Designing a minibinder against a 2,4'-dihydroxyacetophenone dioxygenase family protein

The target is a 2,4'-dihydroxyacetophenone dioxygenase family protein from Actinomycetes, possibly a single domain of it.

Target sequence: MQPIAVSTDIPLEIAVDAIPDDDRVWVPQAPGVFFRPLFINTVTGQWCNLLKVTRSGIVSRHRHPGIVVGYVVKGEWKYDEHEWTAREGGFVYEPPGEIHTLRVPEHCTEMITFFNISGAMIYLDDDGRQAGYEDAFTKLDMCRAHYAGNGLGAGYADQFRR

Starting binder, 92 residues: SRLDEMPEEFIERFERDLERYYEQNKEMYLDLIRKARENGGEEELYEVIIGSYARMFLAQYMLDLSPEQREAAYEYVVEYFRREADEFLRSQ

Co-folded model of the target and the binder:
Amino acid sequence: MQPIAVSTDIPLEIAVDAIPDDDRVWVPQAPGVFFRPLFINTVTGQWCNLLKVTRSGIVSRHRHPGIVVGYVVKGEWKYDEHEWTAREGGFVYEPPGEIHTLRVPEHCTEMITFFNISGAMIYLDDDGRQAGYEDAFTKLDMCRAHYAGNGLGAGYADQFRR
Amino acid sequence: SRLDEMPEEFIERFERDLERYYEQNKEMYLDLIRKARENGGEEELYEVIIGSYARMFLAQYMLDLSPEQREAAYEYVVEYFRREADEFLRSQ
């Protein structure tokens, strides 16, 4: 019996502390809203990060054409459009297509959720018009700008790019 | 400009959208520009920040523009962000 050959084309794995002591890893997205990149796949358009929110209230109104999977690390949040609350330790699967108003309740002073996003986030204004757009490529650019400016170096984000 | 080939309505919207995008993001953008100066001020650092913001803005326009128009739009937006960075640095 011959051993199974292992391809030399297999991409490198990623294994990191999701929340390291170095606060510079957190990329500002909006007032009180930060993300920490973990995996940015520029071939498939999948991207994963932690989202950290340090205030209550509406974080965003958006639509995602692909699926989103979430796991709540700390705190809680909900979509105004649904009855359920994503609580600490909770898992969320979000089908494509719905409009979501993400809210952190007033009693929650810090929320951290892992999100795995397929494709894009389309941000909406009150009239439902597109007011913003994010995907793996814009997230990579956002990381590069932040890390270039904060001393980690623009190349720091490349360890998460596949 | 090389964008002159687009309908006047598109150009007006594009410029309005760029100004709105800058106003929404300028605090974060200029904070990064200031930090880049504090971290050595190398032109490469500014080019990364400026280029990244130009690409992030243009992501919504990629299907509306030919490859030649995309290049012209990128140069226009890069120059917009560069002027803002230069003005900010002079004021500090």
């Amino acid at each position: 019996m011959q051993p199974i050959a292992v391809s030399t084309d297999i991409p490198l794995e990623i294994a990191v502390d999701a929340i390291p002591d170095d606060d510079r890893v957190w990329v500002p997205q909006a007032p009180g809203v930060f993300f920490r990149p973990l995996f940015i796949n520029t071939v498939t358009g999948q991207w994963c990060n932690l989202l950290k929110v340090t205030r209550s209230g509406i974080v965003s109104r958006h639509r995602h054409p692909g699926i989103v999977v979430g796991y709540v690390v700390k705190g809680e949040w909900k979509y105004d459009e649904h009855e359920w609350t994503a609580r600490e330790g909770g898992f969320v699967y979000e089908p494509p297509g719905e409009i979501h108003t993400l809210r952190v309740p007033e009693h929650c002073t810090e929320m951290i959720t892992f999100f795995n996003i397929s494709g894009a986030m389309i941000y909406l204004d009150d009239d439902g018009r597109q007011a913003g757009y994010e995907d793996a490529f814009t997230k990579l650019d956002m990381c590069r700008a932040h890390y270039a400016g904060n001393g980690l170096g623009a190349g720091y984000a490349d360890q998460f790019r596949r | 400009s090389r964008l002159d080939e687009m309908p006047e309505e598109f150009i007006e919207r594009f410029e309005r959208d760029l100004e709105r995008y800058y106003e929404q993001n300028k605090e974060m953008y200029l904070d990064l520009i200031r930090k880049a100066r504090e971290n050595g001020g190398e032109e490469e650092l500014y080019e990364v920040i400026i280029g990244s913001y130009a690409r992030m803005f243009l992501a919504q326009y990629m299907l509306d523009l030919s490859p030649e128009q995309r290049e012209a739009a990128y140069e226009y937006v890069v120059e917009y962000f560069r002027r803002e960075a230069d003005e900010f640095l002079r004021s500090q």

All structures and binding outcomes described here are computed predictions, and none has been measured.

1. The first design makes the change L45→D in the binder's second helix, where the leucine only grazes target A148. Predicted affinity is higher than for the starting binder, and this becomes the running best. The aspartate also just grazes A148, but binder A36 gains a backbone-to-backbone hydrogen bond with target G149. Perhaps a polar side chain suits this largely unburied position and lets the neighboring helix settle closer.

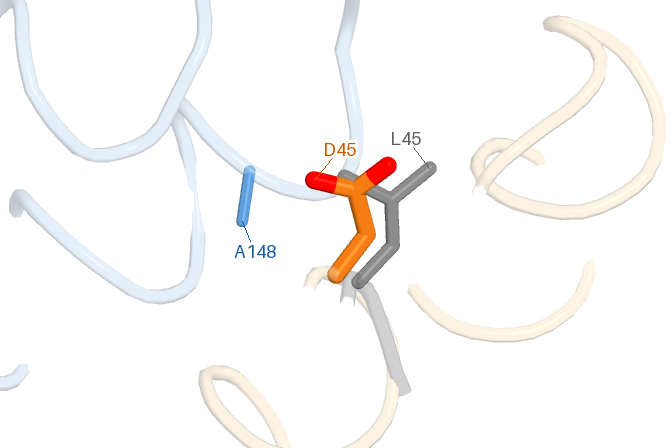
L45→D beside target A148, with the old side chain in gray, the new one in orange and target residues in blue, as in all the close-ups. Dashes in these pictures mark polar contacts in a single prediction; the text counts only contacts that most of the models share.

2. V48→S, S52→D and M56→A all fall in the second helix. V48 rests against target R144, A148 and A154; S52 hydrogen-bonds to the backbone of target D141 and contacts D141 and A145; M56 lies across target T138, D141 and M142. The design scores far below the running best, and no reliable binding mode emerges. Trimming two hydrophobic side chains and putting a carboxylate beside D141 could each be costly, but their effects cannot be separated.

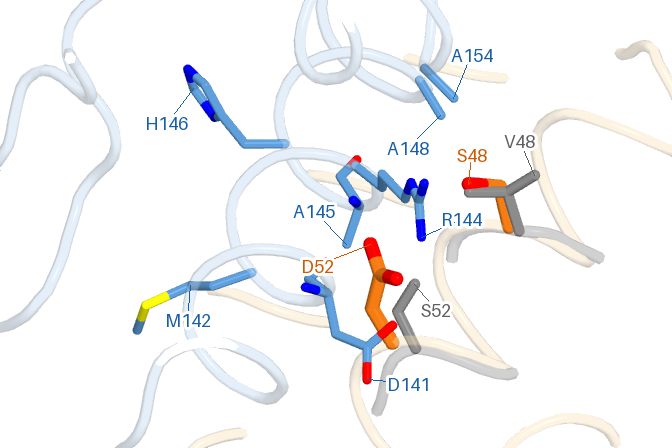
S52→D and V48→S overlaid on the earlier design's pose, with target D141, M142, R144, A145, H146, A148 and A154.

3. S52→N alone replaces the serine that bonds to the backbone of target D141. Predicted affinity is much lower. The asparagine still touches D141 but loses the hydrogen bond and the contact with target A145. Binder V48 lets go of target A154, while binder L32 picks up target G149. Serine's short reach probably lets it make its bond with the two helices held close together.

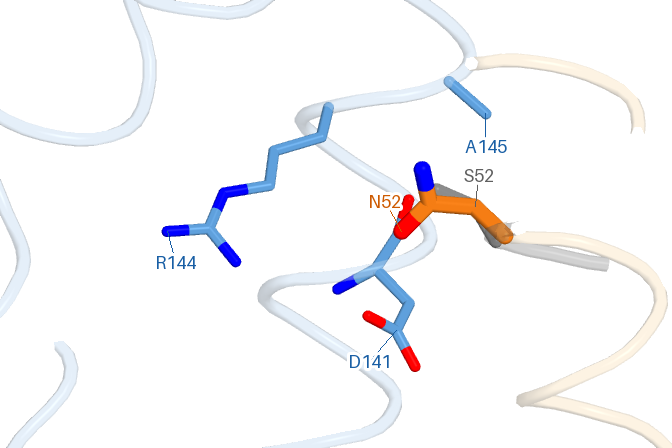
S52→N with target D141, R144 and A145.

4. E9→D and L32→Q are both in the binder's first helix. E9 has no consistent contact with the target, and L32 leans on target A145 and H146. This design scores above the running best and replaces it. Q32 keeps only A145, and D9 stays clear of the target. The contacts do not explain the gain, and neither change can claim it alone.

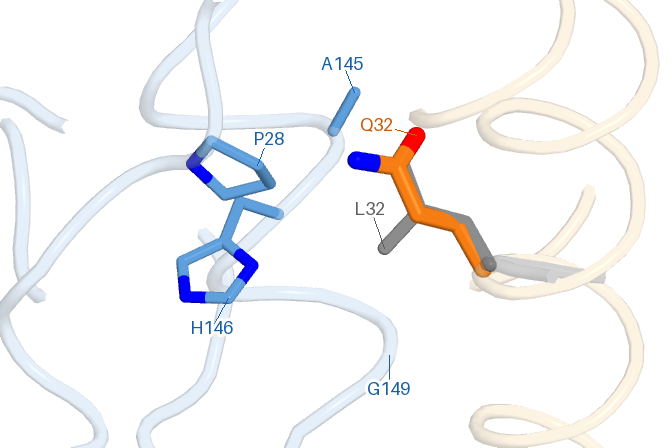
L32→Q with target P28, A145, H146 and G149.

5. M28→R and K35→Y alter the first helix, where M28 currently sits against target P28 and K35 against target G149. Predicted affinity is lower, so both are dropped. The arginine merely brushes target P28, Q29 and A30, while the tyrosine spreads over target G149, N150 and G151. Binder Q32 also reaches G149, but binder V48 and I49 lose target A148 and A145, respectively. The extra contact at the edge may come at the expense of central packing.

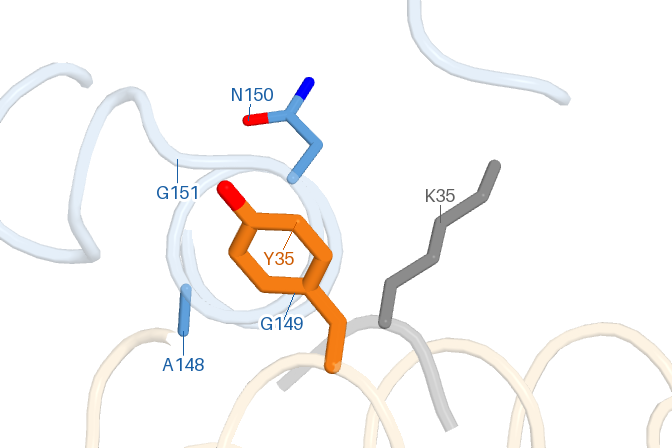
K35→Y with target A148, G149, N150 and G151.

6. Next come I49→G and M56→I. I49 covers target A145, and M56 meets target T138, D141 and M142. The pair scores below the running best. I56 keeps all three partners, whereas G49 hardly reaches A145. Glycine removes hydrophobic surface and tends to destabilize a helix, making it the likelier cause, though a poorer fit of the branched isoleucine is also possible.

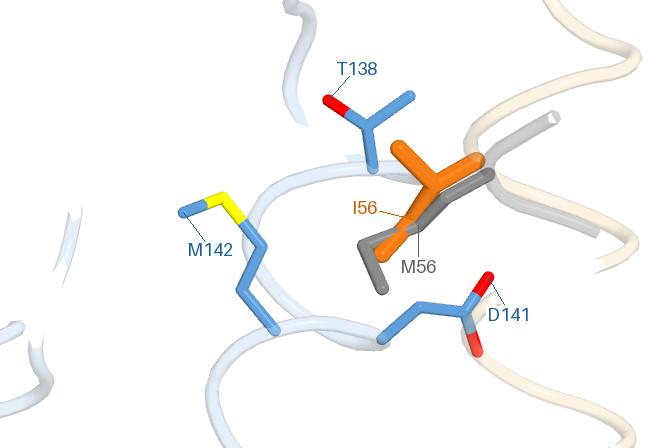
M56→I with target T138, D141 and M142.

7. This design combines I11→V, Q32→V and L63→P. Q32 touches target A145, while I11 in the first helix and L63 in the loop after the second have no stable target contacts. Predicted affinity is higher, and all three are carried into the new running best. V32 lightly touches target A145, H146 and G149, and binder Q60 now lies against target G132 and Y133. The proline may reshape the end of the helix and bring Q60 to that target strand, although no design tests it alone.

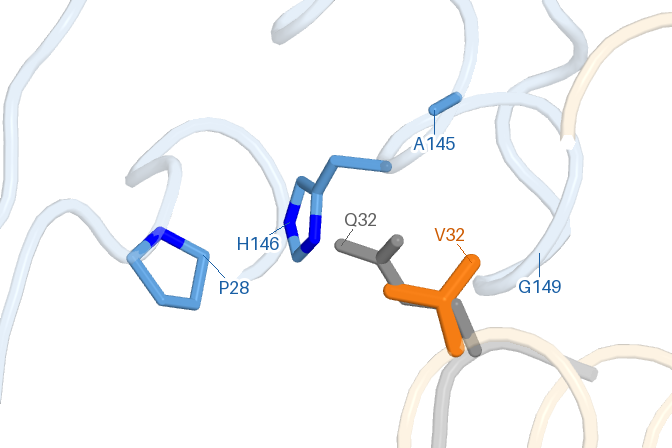
Q32→V with target P28, A145, H146 and G149.

8. M28→F is joined by two loop changes, Y61→F and S66→N. Of the old residues, only M28 engages the target, at P28 and Q29. The design scores level with the running best, which stays in place. The phenylalanine keeps both partners and adds target A30 and P31, while the loop residues remain uninvolved. The wider contact brings no evident net benefit.

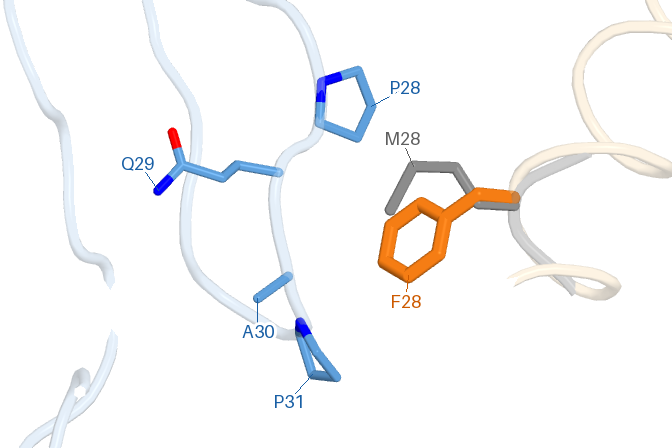
M28→F with target P28, Q29, A30 and P31.

9. N39→L and S52→H replace two residues that hydrogen-bond to the target's backbone, N39 at G149 and S52 at D141. Predicted affinity is far lower, and the binder cannot be placed with confidence. Leucine has no polar group to make the first bond, and histidine is probably too bulky for the serine's place. Either could contribute.

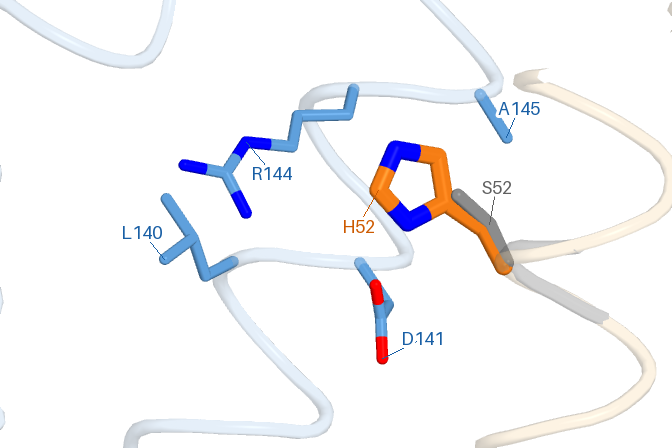
S52→H overlaid on the earlier design's pose, with target L140, D141, R144 and A145.

10. M28→F and Y61→F return without the change at 66; again M28 starts against target P28 and Q29, and Y61 has no lasting contact. Predicted affinity is essentially unchanged, and the running best stands. F28 once more extends along target P28 to P31. Evidently S66→N was not masking a gain.

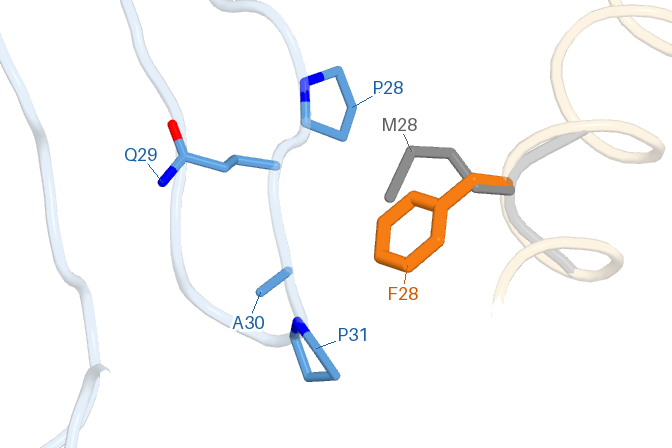
M28→F with target residues P28 through P31.

11. I49→V and A59→L shrink one side chain of the second helix and enlarge another. In the running best, I49 spans target A145 and A148, and A59 sits against target Y133. The design scores far below it. V49 retains only A145; L59 keeps Y133 and adds target T138, but binder Q60 loses target G132. The leucine may prop this end of the helix away from the strand while the valine thins the packing farther along.

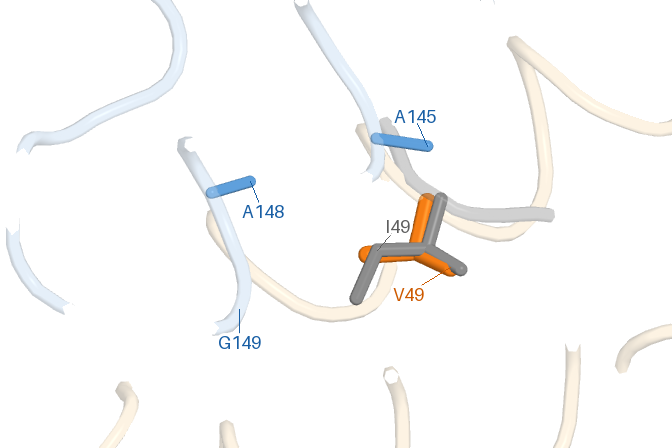
I49→V with target A145, A148 and G149.

12. M28→V and I49→R replace the methionine on target P28 and Q29 and the isoleucine on target A145 and A148. Much lower predicted affinity follows, with no dependable pose for the complex. Two alanines offer nothing to balance an arginine's charge, so position 49 is a plausible cause, though the shorter valine may also lose its hold.

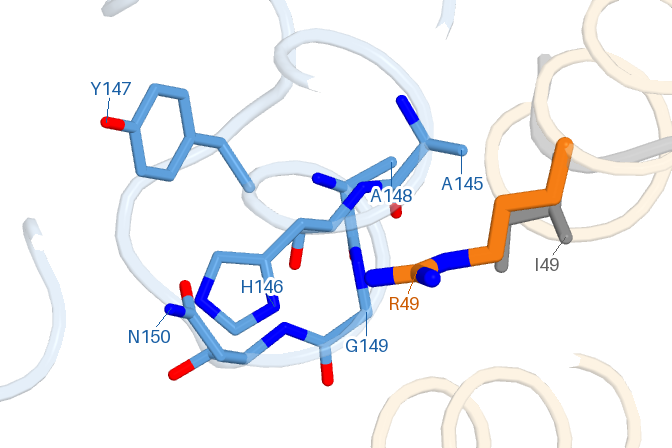
I49→R overlaid on the earlier design's pose, with target residues A145 through N150.

13. M28→F is now made by itself, at the contact with target P28 and Q29. It scores about the same as the running best, and methionine is kept. The ring again adds target A30 and P31. This edge of the site seems to accept either large hydrophobic side chain without rewarding the extra coverage.

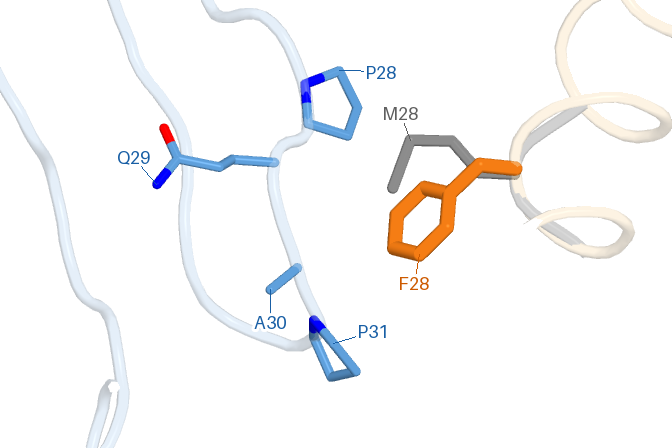
M28→F beside target P28, Q29, A30 and P31.

14. I49→M, S52→M and Q60→W run along the second helix. I49 contacts target A145 and A148, S52 bonds to the backbone of target D141, and Q60 meets target G132 and Y133. Predicted affinity is far lower, and the model finds no convincing way to dock the binder. Losing the serine fits the earlier results, but the tryptophan's bulk and the flexible methionine at 49 may add to the cost.

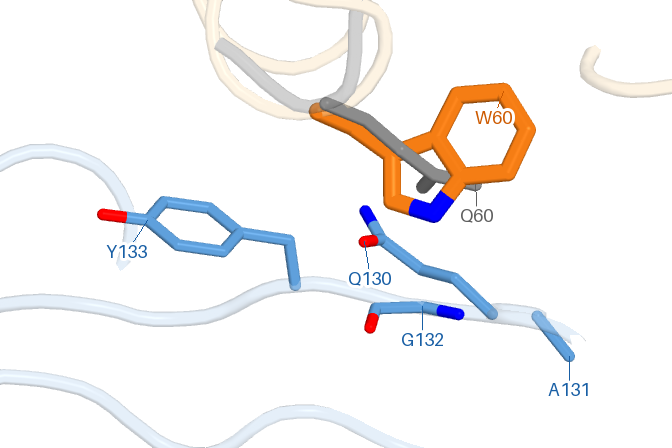
Q60→W overlaid on the earlier design's pose, with target Q130, A131, G132 and Y133.

15. A36→V, S52→A and P67→E come together. A36 shares a backbone hydrogen bond with target G149, S52 bonds to target D141, and P67, in the third helix, makes no regular contact. The result scores below the running best. Both bonds disappear: V36 only skims target A148 and G149, and A52 simply rests on D141. Binder K35 gains G149, but binder V48 loses target A148 and A154, and binder Q60 loses target Y133. The loss is milder than in designs with larger residues at 52, suggesting that size matters there.

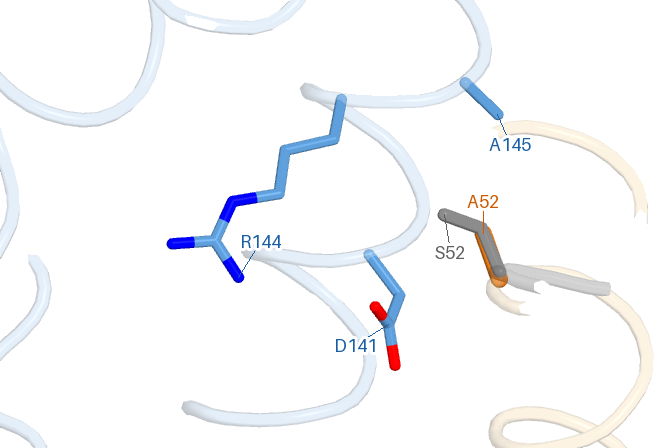
S52→A with target D141, R144 and A145.

16. A36→V is tested alone, at the backbone bond to target G149. Predicted affinity is lower. The bond is gone again, V36 makes only glancing contact with target A148 and G149, and binder V48 loses A148. New contacts from binder K35 to G149 and binder M62 to target Y133 do not compensate. The branched side chain probably keeps the backbones apart. Since this change is costly by itself, the previous loss cannot simply be assigned to S52→A.

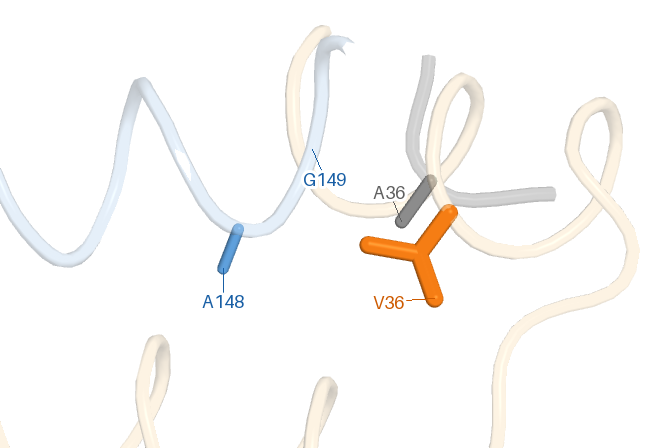
A36→V with target A148 and G149.

17. V32→Y, S52→H and Q60→A affect both helices. V32 brushes target A145, H146 and G149, S52 bonds to the backbone of target D141, and Q60 lies on target G132 and Y133. This design scores far below the running best. Y32 meets H146, H52 contacts A145 and forms its own hydrogen bond to D141, and binder D45 gains target A148 and a bond to the backbone of target A154. However, A60 loses its contacts, binder M28 leaves target P28 and Q29, and binder N39 loses its bond to G149. The larger side chains seem to shift the binder off several anchors.

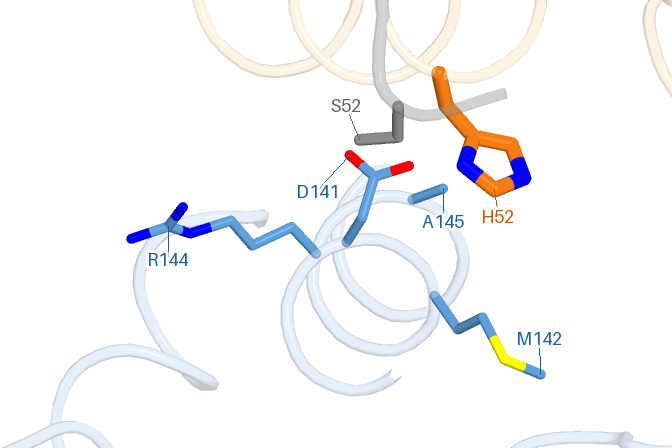
S52→H with target D141, M142, R144 and A145.

18. N39→Y and M56→K replace the asparagine bonded to the backbone of target G149 and the methionine on target T138, D141 and M142. Predicted affinity is much lower. The tyrosine lies against target N150 and G151 without that bond, and the lysine keeps only M142, with no salt bridge to D141. Both the lost bond and the thinner hydrophobic packing probably count.

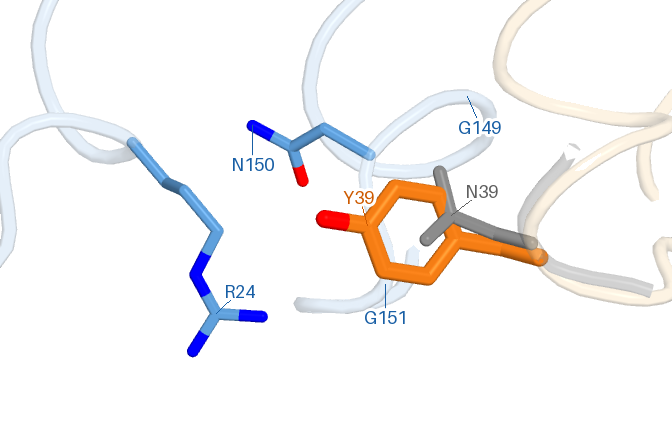
N39→Y with target R24, G149, N150 and G151.

The best design overall is design 7, which differs from the start by E9→D, I11→V, L32→V, L45→D and L63→P. Its predicted affinity is far higher than the starting binder's, and its interface is modelled with confidence.

Final binder: SRLDEMPEDFVERFERDLERYYEQNKEMYLDVIRKARENGGEEEDYEVIIGSYARMFLAQYMPDLSPEQREAAYEYVVEYFRREADEFLRSQ

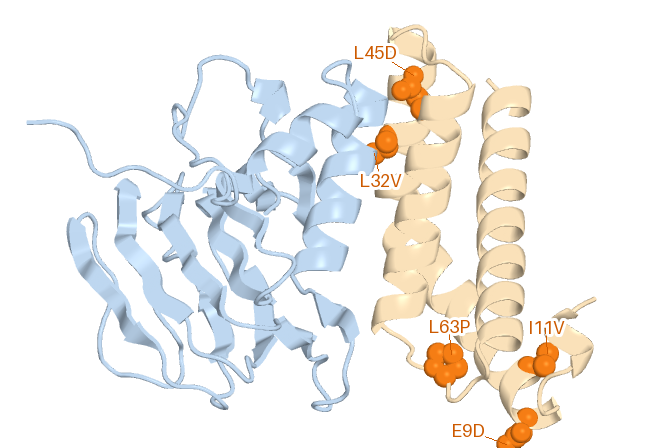
The whole final complex, with the target in pale blue, the binder in pale orange and the side chains that differ from the start as orange spheres.

The predictions favor a binder whose second helix fits closely against the target's helix from T138 to A148. Serine is preferred at binder position 52, being small and able to bond to the backbone of target D141. Around it, hydrophobic binder residues carry the packing: V48 on target R144, A148 and A154, I49 on A145 and A148, and M56 on T138, D141 and M142. Binder Y53 covers target A145 and binder R55 forms a salt bridge with target D141, though neither was varied.

At one end of the site, the predictions favor a small alanine at binder 36 and an asparagine at 39, both bonded to the backbone of target G149. At the other, binder A59 and Q60 lie against the target strand around Y133. Binder 28 takes methionine or phenylalanine about equally well against target P28 and Q29. The gains come from changes at the margins or away from the interface, and leave the central residues intact.

The clearest things to avoid are asparagine at binder 52 and valine at 36, each unfavorable alone. Evidence from combined changes also argues against other larger residues at 52, shortening or charging 49 and 56, enlarging 59, and giving up the hydrogen bond at 39. In these predictions, added contacts do not make up for losing the close fit and the backbone hydrogen bonds.